User: The target is a bacterial Ig-like domain-containing protein from Domibacillus, possibly a single domain of it: MIKPFIQLAAVLIFLTGCQPEEQTVEMEKAPLQQLDSEENGLSISLRKVTDSELTIVIQNGRNIDFTYGRPFRIEQRIDNVWYVLPFNEDGSAFEDIKLLAGPRKQTIETVSLSQLADPLVPGDYRIVKSFSAFSINEQGAGVDGEAFWLAAPFKKEAIRSE

The starting minibinder, our first baseline, is: NPLYEKRLLTPEEKEKLIAAENKAQERWKEFREEYPDHPKLKEIMAIFKELMRRIQRPTLGNAEFSQLEIDQLHKESDEFIALLEANKN

Modelled complex:
Amino acid sequence: MIKPFIQLAAVLIFLTGCQPEEQTVEMEKAPLQQLDSEENGLSISLRKVTDSELTIVIQNGRNIDFTYGRPFRIEQRIDNVWYVLPFNEDGSAFEDIKLLAGPRKQTIETVSLSQLADPLVPGDYRIVKSFSAFSINEQGAGVDGEAFWLAAPFKKEAIRSE
Amino acid sequence: NPLYEKRLLTPEEKEKLIAAENKAQERWKEFREEYPDHPKLKEIMAIFKELMRRIQRPTLGNAEFSQLEIDQLHKESDEFIALLEANKN
């Protein structure tokens, strides 16, 4: 009786054990673990989360411009550590464009999740983007200040059980 | 009214604003170099920098402007060049 249960439990542990899951978890830790949703008077938040896209809101509470680009990261929280989710082969190319969060304005952006190598599983996530304060120098050229990073947390729920 | 409806600029409209921007920058560079101690230099520089901030916005990918706003930027760029000319003495 005990031997069959021990051997069956060992087989079940081997088939469902941590070894396969540990070997499949090969994601890069995020370079910045602590990120805020607001800095320098600029904030980022989620308006909508679907299976295929995020709608984000960039709120500028300042009388200056901020600049940003198309690049983003999706990071997943696993055991209190943030990891960077990989893009698929086509998803790592971004349009080389400068975008503006104008003074005292809200900017709404849609971000495609189809750029990720894999669909999101249920879990805790954040979208991460880089921003810079924008100024004009004495020659009239636009100058980006030191880049800073903002993150907007979101959850991916289990699909359609209810 | 179509004059007040905000929209994205065409590539041609962006190129015209970039040309106006470049012209103002060139004339400002010439003015600064010729009149480095001009008594109004800081005042004129502030006007220039505000114009540059405003004129660069329509060339950004997600900014929308009305025809009236675009026309006003061109007018202000011409007025800035006239301001420089008026202060060369």

Where do they meet?

Reply: At two mostly strand-based patches. The binder's first two helices cover target Ile136 through Gly140, with several hydrogen bonds to the backbone there. A binder loop lies against target Lys98, Leu99 and Leu100, and target Asp65 offers a negative charge. All structures and outcomes here are computed, and none comes from measurement.

User: What does K49E/R57K do in the binder's second helix?

Reply: Predicted binding is greatly reduced. In the baseline, Lys49 hydrogen-bonds to the backbone of target Ile136, and Arg57 rests on target Leu100. The variant has no reliable placement, so contacts cannot explain the loss.

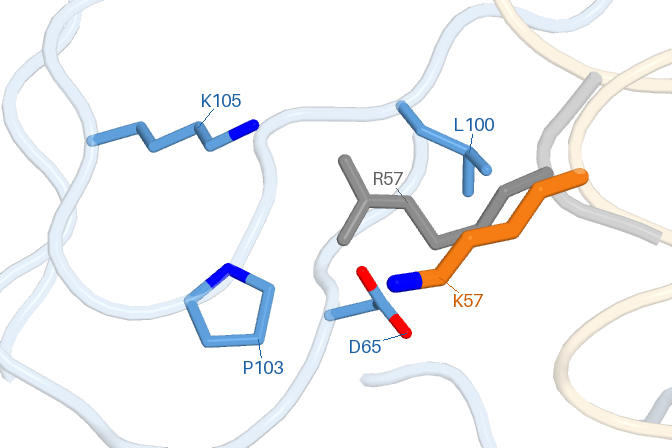
R57K beside target Asp65, Leu100, Pro103 and Lys105, with the old side chain gray, the new one orange and target residues blue. Here and below, any dashes link polar atoms that lie close in one sampled model; the discussion ignores those that don't recur across predictions.

User: And M52N/G61V?

Reply: This pair sharply reduces predicted binding. Met52 covers target Ile136 and Gly140, while the loop's Gly61 grazes target Lys98 and Leu99. Added polarity or loop bulk could be responsible, but the new arrangement is uncertain.

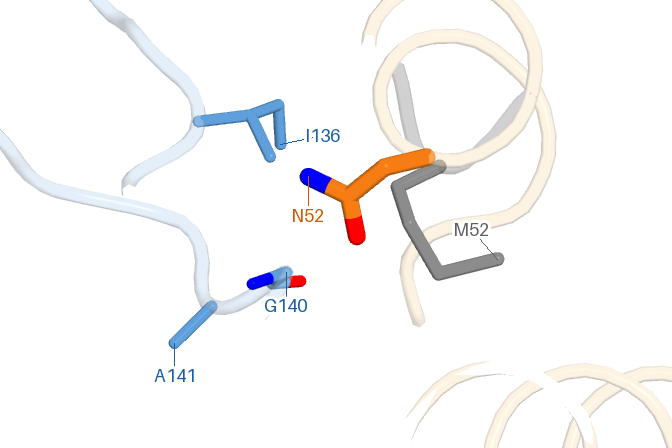
M52N overlaid on the baseline pose, near target Ile136, Gly140 and Ala141.

User: What about K49M/L60F?

Reply: Predicted binding is greatly improved, and this becomes the baseline. Met49 gives up lysine's hydrogen bond but lies along target Ile136, Asn137 and now Glu138. Phe60 keeps leucine's contacts with target Lys98 and Leu100 and adds Thr67, Leu99 and Phe134. The ring plausibly fills this largely nonpolar patch better, though neither replacement can take sole credit.

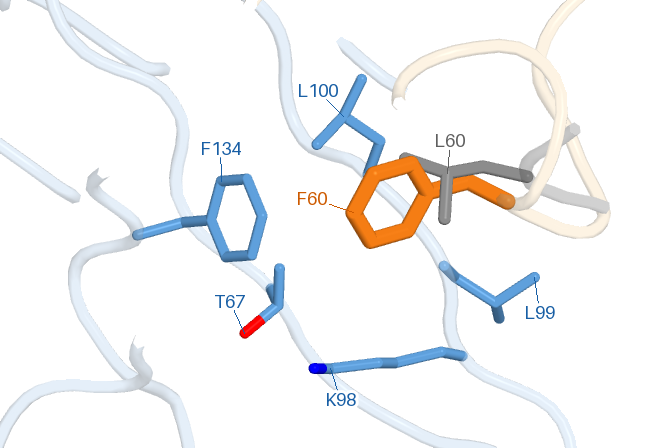
L60F among target Thr67, Lys98, Leu99, Leu100 and Phe134.

User: How does M52N/R53K fare?

Reply: It strongly reduces predicted binding. Asn52 gains a hydrogen bond to the backbone of target Gly140, but Lys53 loses arginine's salt bridge to target Asp65. Binder Trp28, Met45 and Phe48 also lose contacts with target Glu138 or Gln139, suggesting the helices sit less snugly.

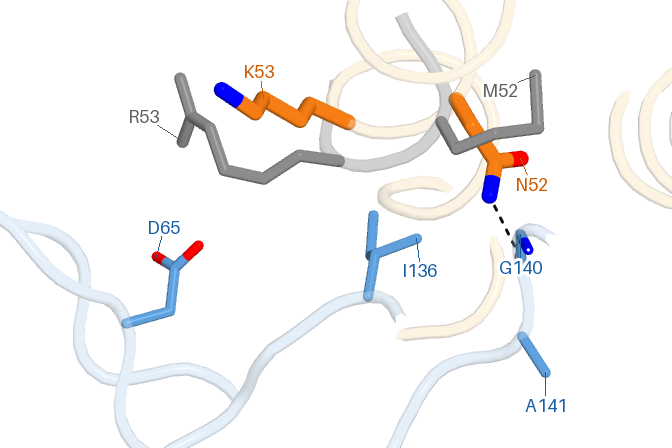
M52N/R53K with target Asp65, Ile136, Gly140 and Ala141.

User: What happens with F60M/G61V in the loop?

Reply: Predicted binding is much reduced. Met60 misses target Thr67 and Leu99, which the ring reaches. Val61 touches target Ile97 and Leu99 but loses glycine's backbone hydrogen bond to target Lys98. Glycine may permit a loop shape that branched valine resists.

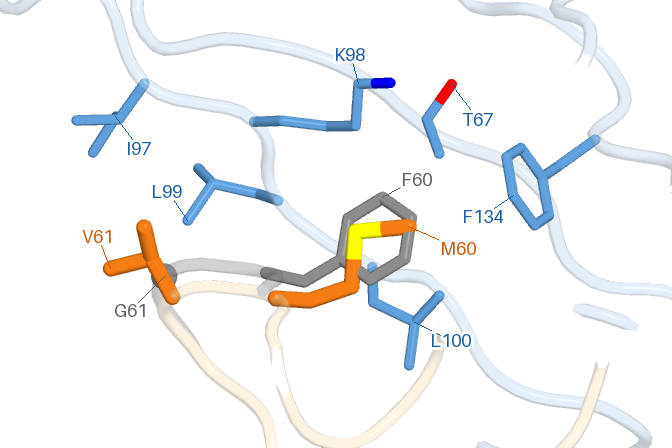
F60M/G61V against target Thr67, Ile97 through Leu100, and Phe134.

User: And F48L/M49I in the second helix?

Reply: Here predicted binding is heavily reduced. Phe48 and Met49 together span target Ile136 through Gly140. Shorter, branched side chains may cover that stretch poorly, although no dependable complex emerges to show it.

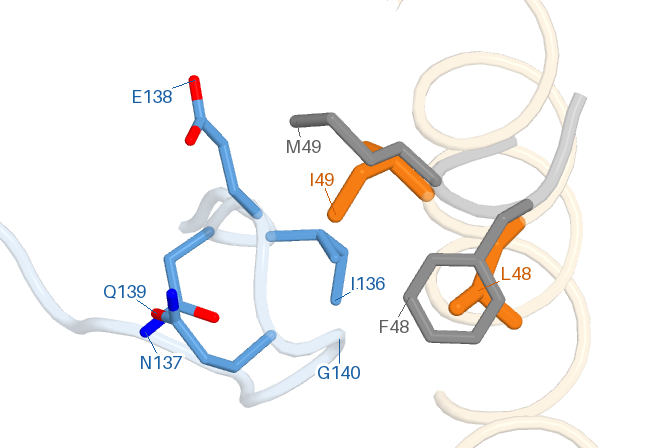
F48L/M49I superimposed on the baseline pose, along target Ile136 through Gly140.

User: What does F60L/N62G do?

Reply: It greatly reduces predicted binding and leaves the binder's position uncertain. Besides the ring, it removes the side chain of Asn62, which hydrogen-bonds to target Tyr68 and the Leu100 backbone. Either loss could loosen the loop.

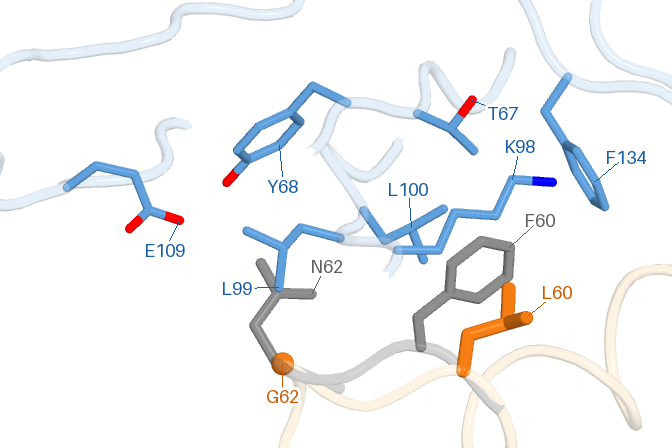
F60L/N62G overlaid on the baseline pose, with target residues including Tyr68, Leu100 and Phe134.

User: How about M52E/F60W?

Reply: Predicted binding is severely reduced. Glutamate would put a charge where methionine meets nonpolar target Ile136, and tryptophan may be too large for the patch by target Phe134. Without a credible bound arrangement, both remain conjectures.

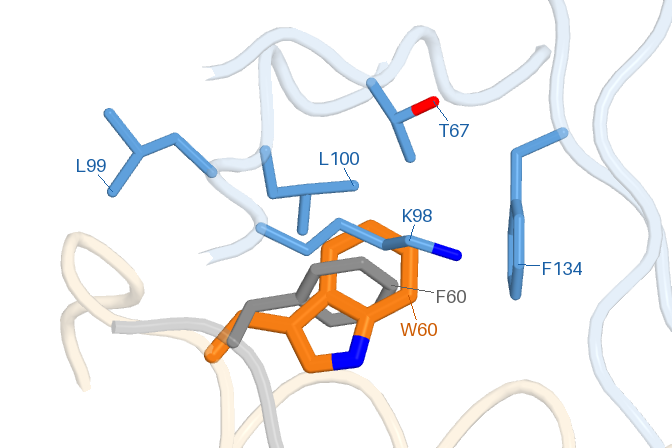
F60W with target Thr67, Lys98, Leu99, Leu100 and Phe134.

User: And R32Q/G61Q, in the first helix and loop?

Reply: The result is a large reduction in predicted binding, with the binder repositioned. Arg32 only brushes target Glu138 and Gln139, whereas Gln32 hydrogen-bonds to the Gly140 backbone. Gln61 meets target Thr107 and lacks glycine's bond to target Lys98. The new contacts apparently do not compensate for the shift.

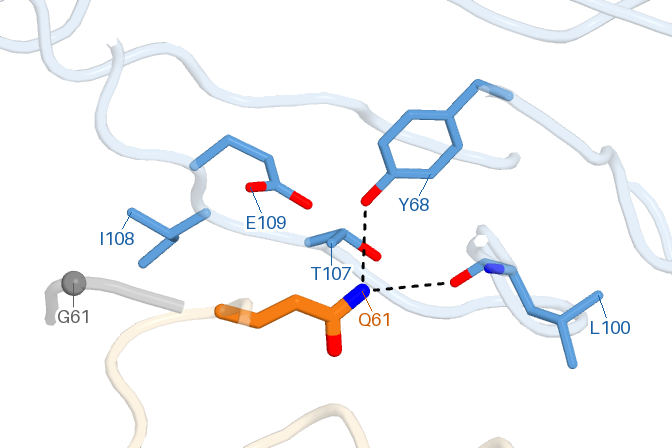
G61Q near target Tyr68, Leu100 and Thr107 through Glu109, with the old binder overlaid on the new pose.

User: What comes of M52Y/R53D?

Reply: Predicted binding is far reduced. A bulky ring replaces methionine against target Ile136, and aspartate could repel target Asp65, arginine's salt-bridge partner. The variant's placement is too uncertain to confirm either problem.

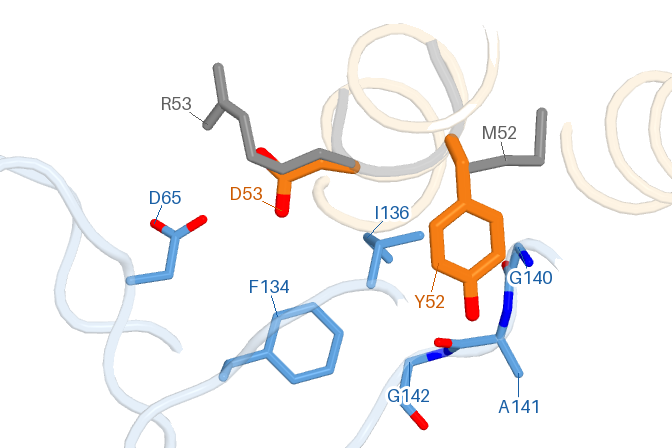
M52Y/R53D superimposed on the baseline pose, near target Asp65, Phe134, Ile136 and Gly140.

User: And E21Y/R53Q, one in each of those helices?

Reply: They reduce predicted binding sharply, with no trustworthy complex. Glu21 only skims target Gly140, while Arg53 touches target Ile136 and pairs with Asp65. Neutral glutamine cannot form that salt bridge, but the tyrosine may also contribute.

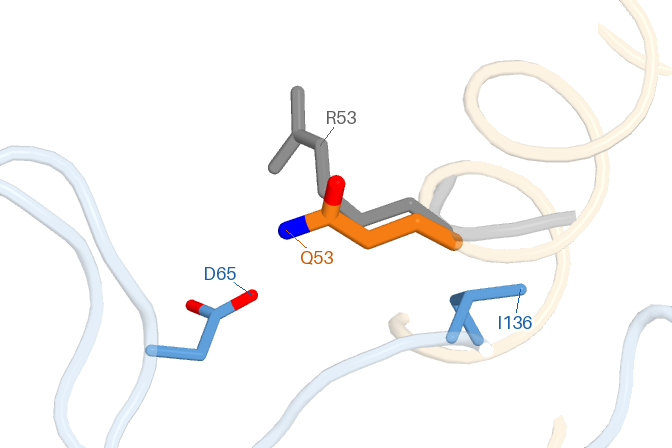
R53Q overlaid on the baseline pose, beside target Asp65 and Ile136.

User: What about R57S/F60I?

Reply: Predicted binding is greatly reduced. In this baseline, Arg57 also pairs with target Asp65 and leans on Leu100. Serine lacks its reach and charge, and isoleucine lacks Phe60's broad face. The new contacts cannot be assigned reliably.

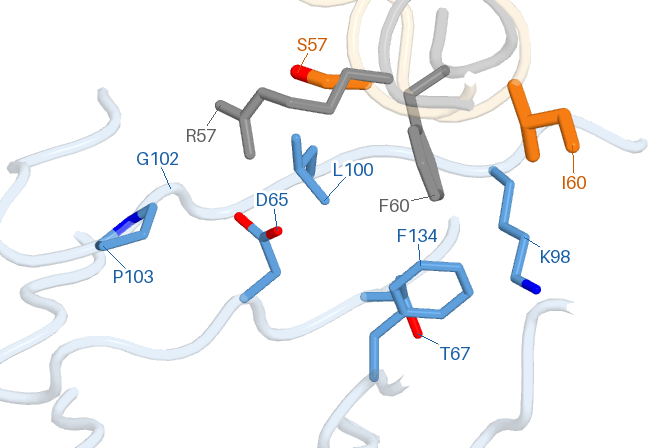
R57S/F60I placed on the baseline pose, with target residues including Asp65, Leu100 and Phe134.

User: How does R32K/A63M fare?

Reply: Predicted binding is improved, making this the baseline. Lys32, like arginine, scarcely reaches target Glu138 and Gln139. In the loop, Met63 settles against target Leu100, whereas alanine has no consistent contact. That added nonpolar contact is a plausible cause, though it is not isolated.

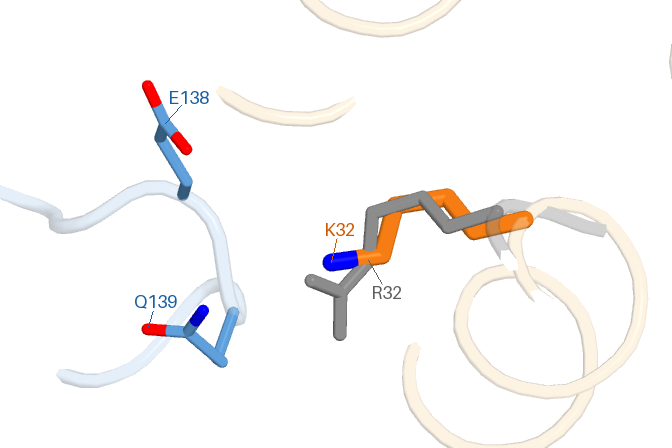
R32K near target Glu138 and Gln139.

User: What does Q25H/M49R do?

Reply: It strongly reduces predicted binding. His25, in the first helix, hydrogen-bonds to the target backbone at Gln139 instead of Gly140. Arg49 bonds to the backbone of target Ile136 and Asn137 but loses contact with Glu138. Binder Trp28 loses its bond to target Glu138, and binder Phe48 leaves target Gln139. New hydrogen bonds seem to come at the expense of the surrounding fit.

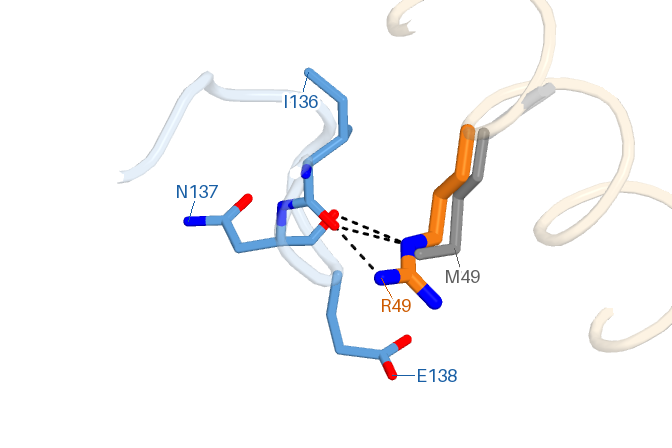
M49R alongside target Ile136, Asn137 and Glu138.

User: And R57V/M63E?

Reply: Predicted binding is essentially unchanged, so the baseline stays. Both new residues still touch target Leu100. Val57 loses target Asp65 and Pro103, but binder Arg53 regains its Asp65 salt bridge, absent in this baseline, and binder Gln25 adds contact with target Gly140. These gains may offset the loss.

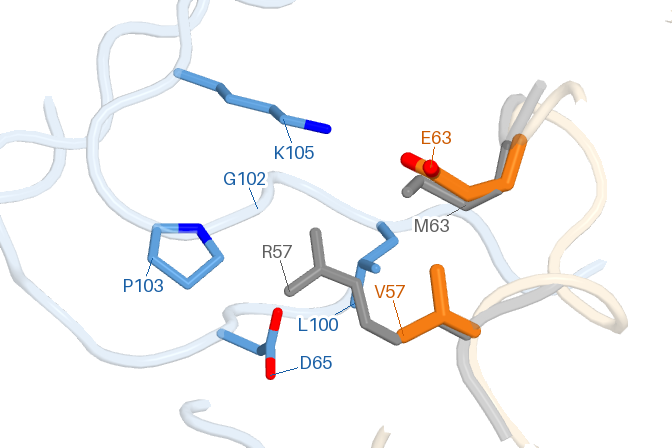
R57V/M63E with target Asp65, Leu100, Gly102, Pro103 and Lys105.

User: Which design is best overall?

Reply: The one carrying R32K/K49M/L60F/A63M, with a confidently modelled interface and predicted binding greatly improved over the start: NPLYEKRLLTPEEKEKLIAAENKAQERWKEFKEEYPDHPKLKEIMAIFMELMRRIQRPTFGNMEFSQLEIDQLHKESDEFIALLEANKN

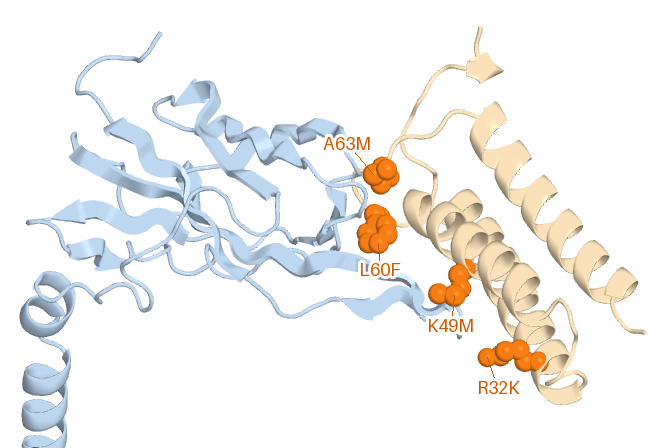
The final complex, with the target pale blue, the binder pale orange and side chains that differ from the start as orange spheres.

User: What does this target want from a binder?

Reply: Along target Ile136 through Gly140, the predictions favor nonpolar cover from binder Met45, Phe48, Met49 and Met52, with binder Gln25, Trp28 and Gln56 hydrogen-bonding to the target backbone. In the binder loop, they favor Phe60 for its flat ring, Gly61 for its backbone bond and Asn62 for its polar contacts. Position 63 appears to suit a side chain long enough to reach target Leu100, not necessarily a nonpolar one. An arginine at 53 or 57 can pair with target Asp65.

Because replacements come in pairs, individual preferences remain inferences. The predictions argue against charge or branching at 49, polar or bulky residues at 52, replacing Arg53 or Phe60, enlarging Gly61, and adding hydrogen bonds at the cost of neighboring contacts.